The starting design is a 118-residue nanobody with no reliably predicted position on its target, a DUF4296 domain-containing protein from an Ignavibacteria bacterium. All structures and effects described here are computed, not measured: each outcome reflects how a structure prediction model rates the interface.

Target sequence: MKKLICFILLSISILSCKSNYRIDENNFVNLYADLLVAKEIYRGNDSGYIKARDSIYTVYNVNHFMVQRTLEYYNSDVEKWKQFFEKVVRRLEEQQTQIKMSN

Starting design: QVQLVQSGGGLVQAGGSLRLSCAASVRNLDFYELGWYRQAPGKQRELVADINFLGSTNYADSGKGRFTISRDNAKNTVYLQMNRLKPEDTAVYYCHADGIFLGDDSAWGQGTQVTVSS

Computed backbone of the complex, before any changes:
């Protein structure tokens, strides 16, 4: 009975965890943009990129599983995917403008 | 577990062209950054070109202006068009896929020989 009750609660938690593991869109836009910038900075330096990515994941308090669940969510709907990428592009454009102004 | 199967390559005279292809065993190529690398005998593997999730491309100086990377998401395939080939382009060419978000593992194609005769 304890194992069955625990199994039922774990099943509910798995469904809730799948929902809870989806990264908030504003955070995911910023995360994706930061990773793309890091990939450009560490072009040709895979070990440097991996360290940067892991640091970025720590800052956002996310892991590979959360990222995978979130990508699956956006990939399930072509319109969500397009709207998400448009936000990422705008975020990158804002960052590039700020860099130019700070020079 | 991404599998990359390369095709194309071979022997070509200097000034000629080749198109390399790399088919990926994935549901959605949009999740991957893709690249072409090459390795000449006795040298380290070096980046030739890459293309990110947004279609933005980057080229090594050695092939800039002569090489074009592209992707066809409908066919899950990445290409390297190589024009005005030189003997110094002779190498084994590798395609590479890196799922920036989907884990730590990258995948490499099996390699294809490109030989440019003078």
């Amino acid at each position: 009975m304890k194992k069955l009750i625990c199994f039922i609660l774990l099943s509910i938690s798995i469904l809730s965890c799948k929902s809870n593991y989806r990264i908030d869109e504003n955070n995911f836009v910023n995360l994706y943009a930061d990773l793309l910038v890091a990939k450009e900075i560490y072009r040709g330096n895979d070990s440097g990129y991996i360290k940067a990515r892991d640091s970025i994941y720590t800052v956002y308090n996310v892991n590979h599983f959360m990222v995978q669940r979130t990508l699956e969510y956006y990939n399930s709907d072509v319109e969500k995917w397009k709207q998400f990428f448009e936000k990422v592009v705008r975020r990158l454009e804002e960052q590039q403008t700020q860099i130019k102004m700070s020079n | 577990q991404v599998q990359l199967v390369q095709s194309g390559g071979g022997l070509v005279q200097a000034g000629g062209s080749l198109r390399l292809s790399c088919a990926a065993s994935v549901r959605n190529l949009d999740f991957y950054e893709l690249g072409w690398y090459r390795q000449a005998p006795g040298k380290q593997r070096e980046l030739v070109a890459d293309i990110n999730f947004l279609g933005s491309t980057n080229y090594a100086d050695s092939g800039k202006g002569r090489f074009t990377i592209s992707r066809d998401n409908a066919k899950n395939t990445v290409y390297l068009q190589m024009n005005r080939l030189k003997p110094e382009d002779t190498a084994v060419y590798y395609c590479h896929a890196d799922g920036i978000f989907l884990g730590d593992d990258s995948a490499w194609g099996q390699g294809t020989q490109v030989t440019v005769s003078s």

Residues are numbered sequentially along each chain, not by an antibody scheme. Every change is made in the binder, whose three binding loops are CDR1, CDR2 and CDR3. Each trial is compared with the running best, initially the starting design.

Trial 1. What happens on changing Asn28 to His in CDR1 and Phe101 to Ser in CDR3?

Result: Computed binding goes up, and both changes are carried forward. The binder now takes a defined position, with His28 against the target's Asn75, Val78 and Trp81, and Ser101 linked to the target's Arg53 by a backbone hydrogen bond. This trial alone cannot apportion the credit.

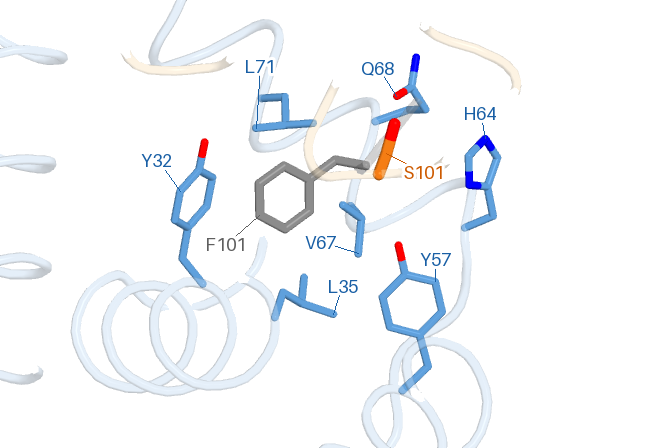
Phe101 to Ser, with the old side chain in gray, the new one in orange and target residues, including Tyr32, Tyr57, Val67 and Leu71, in blue. In every panel, a dashed line is a polar contact in that particular model; the description keeps to bonds found in a majority of the models.

Trial 2. How does the design fare with Leu54 to Ile in CDR2 and Gly99 to Leu in CDR3?

Result: The modelled interface deteriorates, so neither change is kept. In the running best, Leu54 rests on the target's Leu92 and Gly99 grazes its Lys39. The variant cannot be placed reliably. Leucine may crowd a spot that had no side chain, though isoleucine's different branching could also matter.

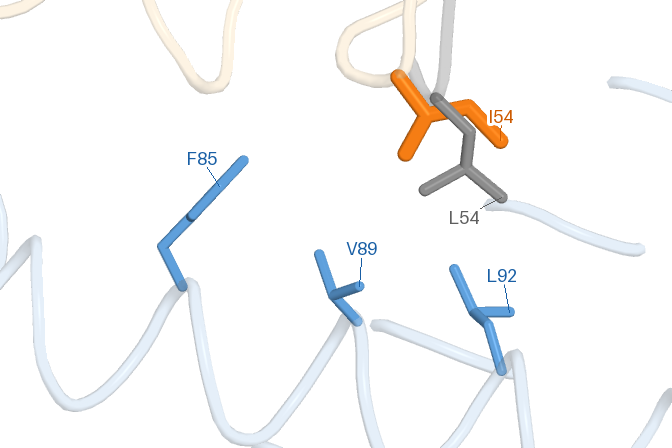
Leu54 to Ile, beside the target's Phe85, Val89 and Leu92.

Trial 3. What follows from Ile51 to Thr in CDR2 together with Leu102 to Val in CDR3?

Result: Computed binding goes down, and the running best stands. Before the changes, Ile51 only brushes the target's Arg43, while Leu102 lies against its Tyr49 and Ile50. Afterwards the binder's position is uncertain. Both changes remove hydrophobic surface, and either could be responsible.

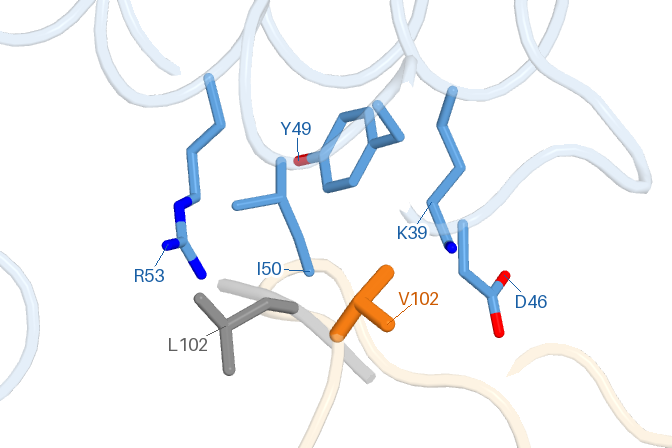
Leu102 to Val, with the target's Lys39, Asp46, Tyr49, Ile50 and Arg53.

Trial 4. What does His28 to Ile do on its own?

Result: The change is dropped because computed binding goes down. His28 meets the target's Asn75, Val78 and Trp81, whereas the isoleucine variant has no dependable pose. A flat, polar ring plausibly suits this mix of amide, aliphatic and aromatic groups better than a branched hydrocarbon does.

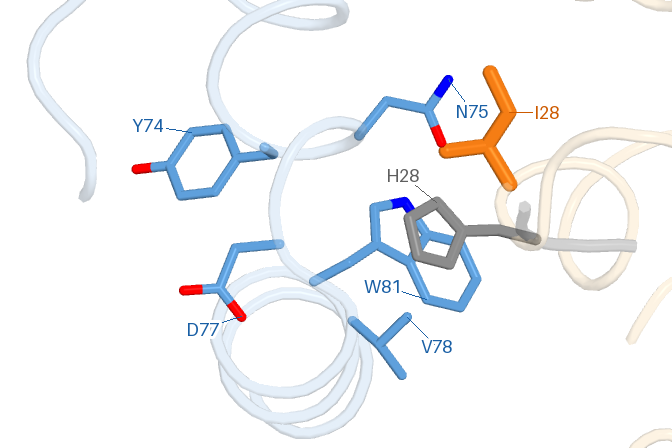
His28 to Ile, among target residues including Asn75, Val78 and Trp81.

Trial 5. How does the interface respond to Leu54 to Pro?

Result: The modelled interface deteriorates sharply, and leucine stays. Its hydrophobic contact with the target's Leu92 gives way to an unsettled pose. Proline has less reach, restricts the backbone and lacks an amide hydrogen, so it may distort CDR2 as well as give up that contact.

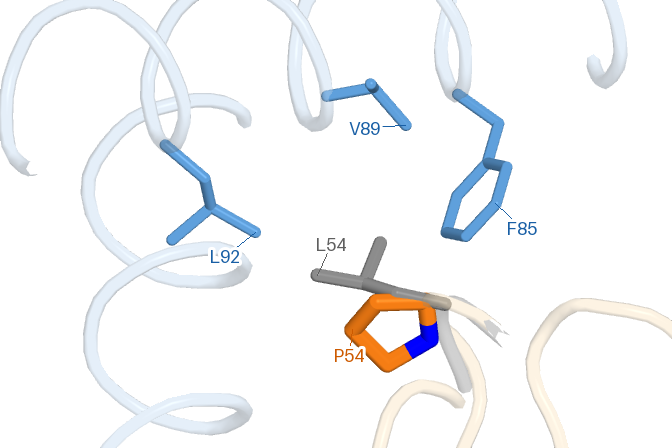
Leu54 to Pro, laid onto the earlier design's pose beside the target's Phe85, Val89 and Leu92.

Trial 6. What comes of pairing Arg27 to Gln in CDR1 with Ile100 to Val in CDR3?

Result: Computed binding goes down steeply, and both changes are discarded. Arg27 lies along the target's Asn75 and hydrogen-bonds to its backbone. Ile100 nestles against the target's Tyr32, Leu35 and Leu36, with a backbone hydrogen bond to Tyr49. With both side chains shortened, no clear pose remains, perhaps because two separate footholds loosen at once.

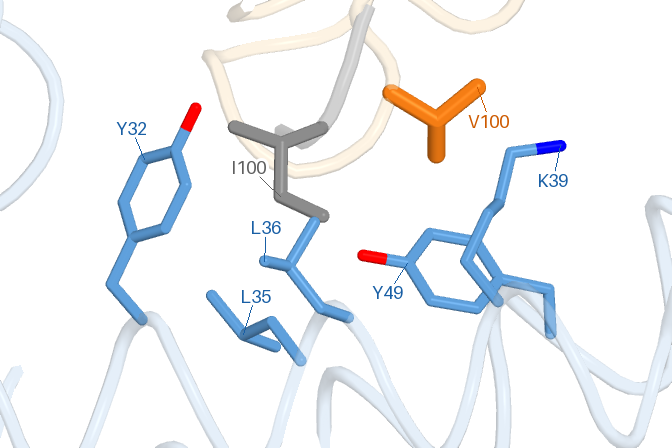
Ile100 to Val, laid onto the earlier design's pose with the target's Tyr32, Leu35, Leu36, Lys39 and Tyr49.

Trial 7. What is the effect of Asp30 to Glu in CDR1?

Result: The modelled interface deteriorates, leaving the running best as it is. Asp30 sits against the target's Phe85, but with glutamate the binder's placement becomes doubtful. The charge is the same, which suggests that the extra methylene group is a poor fit.

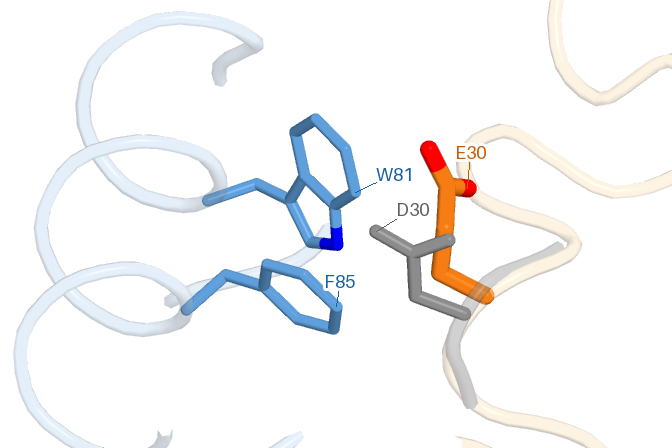
Asp30 to Glu, next to the target's Trp81 and Phe85.

Trial 8. How do Asp30 to Asn and, in CDR2, Phe53 to Lys fare together?

Result: Computed binding goes down, and neither is retained. Asp30 touches the target's Phe85, and Phe53 leans on its Leu36 and Lys39, while the variant finds no convincing position. A lysine at 53 would put positive charge beside a hydrophobic residue and another lysine. That is a likely cost, but it cannot be separated from the loss of charge at 30.

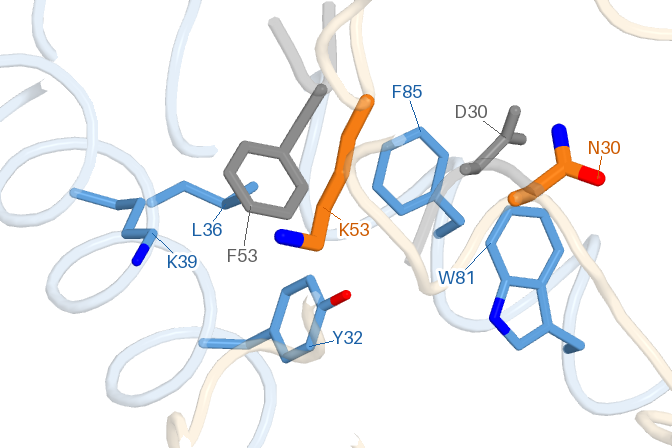
Phe53 to Lys and Asp30 to Asn, with the target's Tyr32, Leu36, Lys39, Trp81 and Phe85.

Trial 9. What happens with Ser101 to Phe, which restores the starting residue?

Result: The modelled interface improves, making this the running best. In place of serine's backbone hydrogen bond to the target's Arg53, Phe101 settles against its His64, Val67 and Leu71, a largely hydrophobic patch that should suit an aromatic ring. The binder's Phe31 moves from the target's Leu71 to its Leu36, Phe85 and Val88. Meanwhile, His28 loses touch with the target's Val78, and the binder's Ser56 loses a backbone hydrogen bond to the target's Arg43.

His28 is now the only difference from the start, so it is beneficial by itself. The first trial apparently gains in spite of its serine.

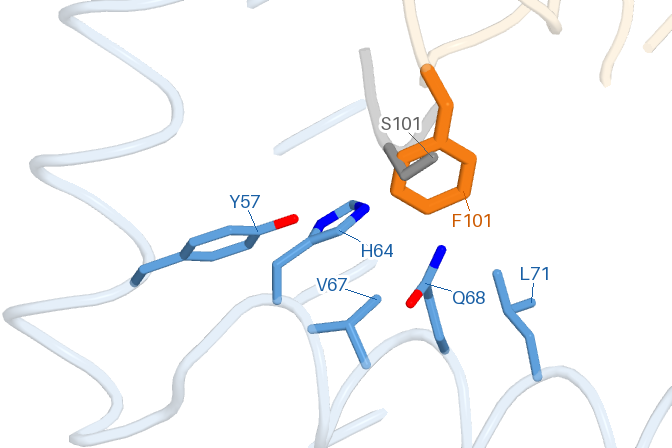
Ser101 to Phe, with the target's Tyr57, His64, Val67, Gln68 and Leu71.

Trial 10. Where does His28 to Thr take the design?

Result: Computed binding goes down, so histidine remains. His28 contacts the target's Asn75 and Trp81, whereas threonine merely skims its Phe85. Among other adjustments, the binder's Asp30 loses a hydrogen bond to the target's Trp81, and Phe101 trades the target's His64 for Tyr32. As with isoleucine, a branched side chain seems a poor substitute for the ring.

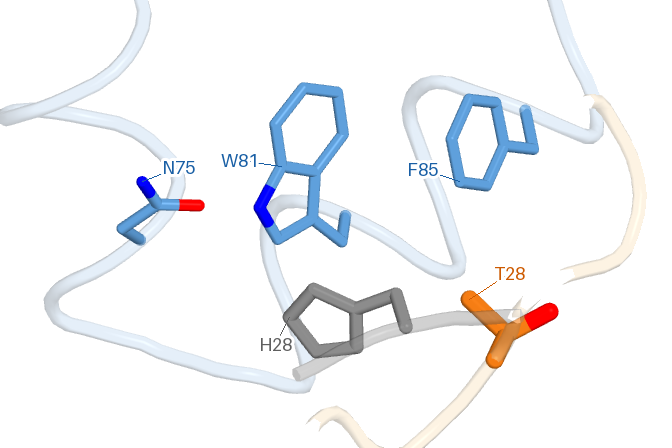
His28 to Thr, near the target's Asn75, Trp81 and Phe85.

Trial 11. What do Asp98 to Ser and Gly99 to Ser do in CDR3?

Result: The modelled interface deteriorates, and the pair is set aside. Asp98 forms a salt bridge with the target's Lys39, which Gly99 lightly touches, but neither serine holds a steady contact. The pose shifts: the binder's Arg27 gains the target's Ser76, while Phe31 leaves the target's Leu36, Phe85 and Val88. Losing the charge pair is a plausible cause, although the serine at 99 may contribute.

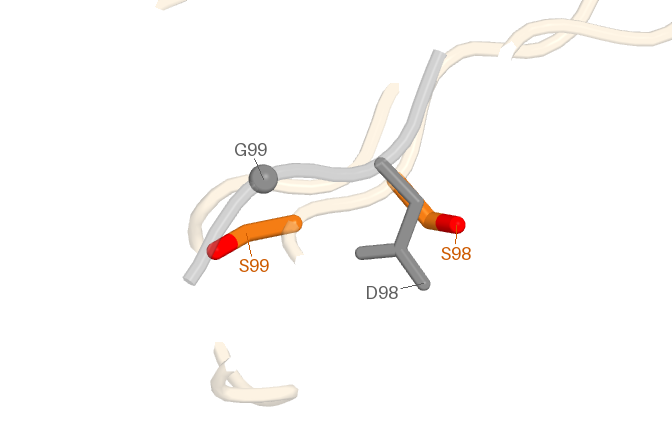
Asp98 to Ser and Gly99 to Ser, with the old binder laid onto the new pose and no target residue close enough to draw.

Trial 12. What about Gly99 to Arg alone?

Result: Computed binding goes down by a large margin, and glycine is kept. Glycine's slight contact with the target's Lys39 is replaced by no trustworthy pose at all. Arginine would bring bulk and like charge near that lysine. Since the leucine and serine variants also fall behind, albeit with other changes, the loop may need glycine's small size or flexibility.

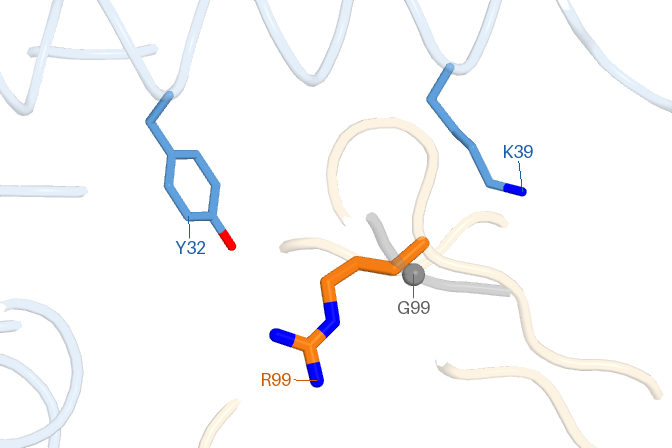
Gly99 to Arg, laid onto the earlier design's pose by the target's Tyr32 and Lys39.

Trial 13. How does Ile100 to Leu turn out?

Result: The modelled interface deteriorates, so isoleucine stays. Leucine keeps the contacts with the target's Tyr32, Leu35 and Leu36 and the backbone hydrogen bond to Tyr49, and even reaches Lys39. However, the pose shifts. His28 gains a hydrogen bond to the target's Asn75, but Phe31 exchanges the target's Leu36, Phe85 and Val88 for Leu71. The cost may therefore lie in a different loop from the change.

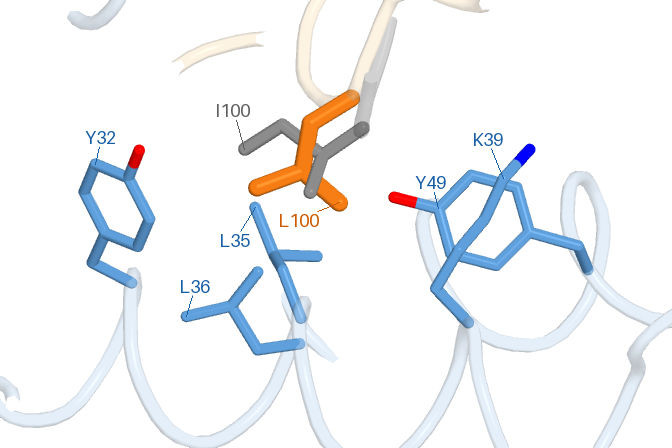
Ile100 to Leu, with the target's Tyr32, Leu35, Leu36, Lys39 and Tyr49.

Trial 14. What results from Glu33 to Pro in CDR1 combined with Leu102 to Gly?

Result: Computed binding goes up, and both changes join the running best. Glu33 sits near the target's similarly charged Glu40, whereas the neutral Pro33 rests against its Lys39. Leu102 contacts the target's Lys39, Asp46, Tyr49 and Ile50, while glycine only grazes its Arg53 and His64.

The pose shifts, giving Gly99 a backbone hydrogen bond to the target's Lys39 and bringing Phe101 onto the target's Tyr32 and Leu35, away from His64. Arg27 loses its hydrogen bond to the target's Asn75. Relief of charge repulsion and a more flexible CDR3 are both reasonable explanations, and neither is tested alone.

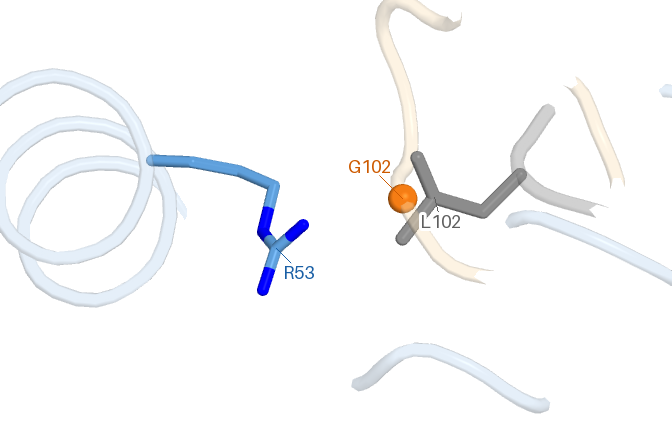
Leu102 to Gly, with the old binder laid onto the new pose near the target's Arg53.

Trial 15. How does the design respond to His28 to Asp?

Result: The modelled interface deteriorates, and the change is not kept. His28 lies against the target's Trp81, but aspartate makes no lasting contact. A short, charged side chain probably offers that aromatic surface less than a ring does.

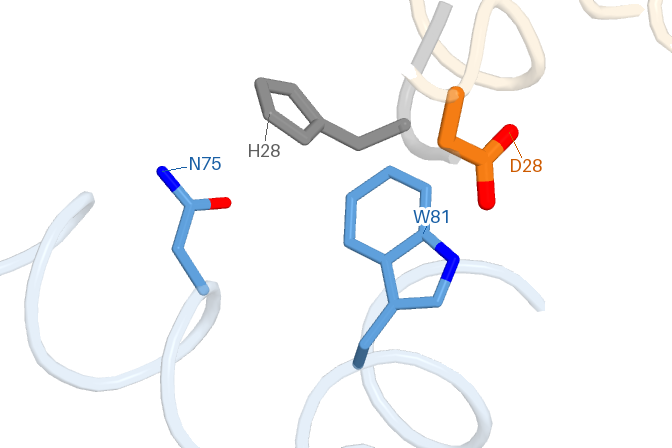
His28 to Asp, beside the target's Asn75 and Trp81.

Trial 16. What is the effect of Ser106 to Asp in CDR3?

Result: Computed binding goes up, and the change is carried forward. Neither serine nor aspartate touches the target consistently, so the contacts do not explain the gain.

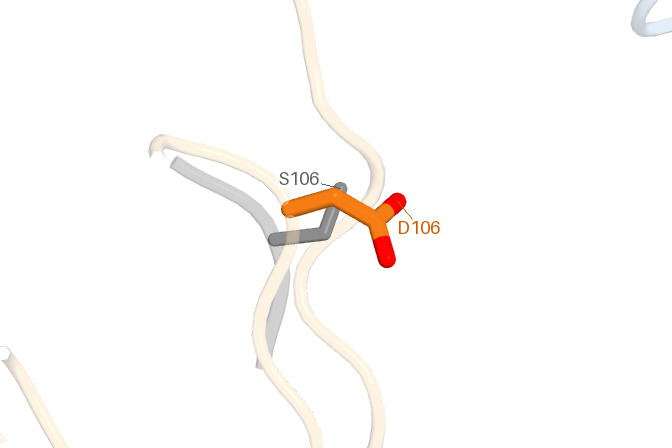
Ser106 to Asp, with no target residue close enough to draw.

The overall best design carries Asn28 to His, Glu33 to Pro, Leu102 to Gly and Ser106 to Asp. Its computed binding is far above that of the start, though the interface is predicted with only moderate confidence.

Final design: QVQLVQSGGGLVQAGGSLRLSCAASVRHLDFYPLGWYRQAPGKQRELVADINFLGSTNYADSGKGRFTISRDNAKNTVYLQMNRLKPEDTAVYYCHADGIFGGDDDAWGQGTQVTVSS

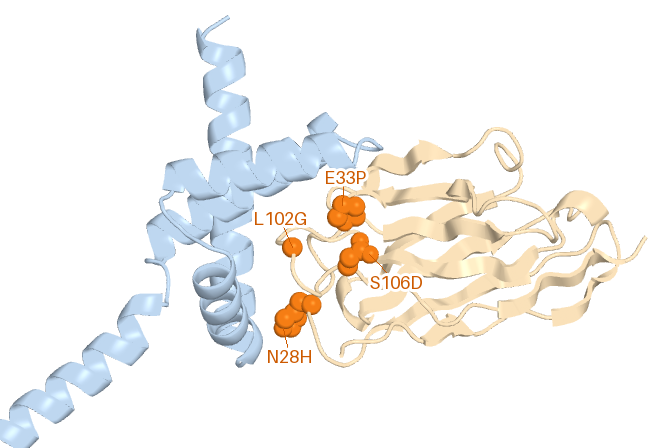
The whole final complex, with the target in pale blue, the binder in pale orange and the side chains that differ from the start as orange spheres.

Against this target, the predictions favor aromatic and hydrophobic side chains on the nonpolar faces of the helices. The binder's Phe31 meets the target's Tyr32, Leu36, Trp81, Phe85, Val88 and Val89. Phe53 covers the target's Leu36 and Leu92, and Phe101 its Tyr32, Leu35, Val67 and Leu71. Shape also appears to matter: isoleucine is preferred at binder position 100, against the target's Leu35, while a histidine ring at 28 and a short aspartate at 30 suit the target's Trp81.

Polar contacts complete the modelled interface. The binder's Asp98 and Asp50 form salt bridges with the target's Lys39 and Arg43, respectively, and its Asn52 hydrogen-bonds to the target's Glu40. Backbone hydrogen bonds link the binder's Ser56, Gly99, Ile100 and Phe101 to the target's Arg43, Lys39, Tyr49 and Tyr57, in that order. The predictions also favor Pro33 and Gly102 as a pair in the binder, and Asp106 for reasons that remain unclear.

They argue against proline at binder position 54, against replacing Gly99, especially with arginine, and against giving up the rings at 28 and 101. Like charges near the target's Lys39 and Glu40 are probably best avoided, and even changes as conservative as Asp30 to Glu or Ile100 to Leu lower computed binding.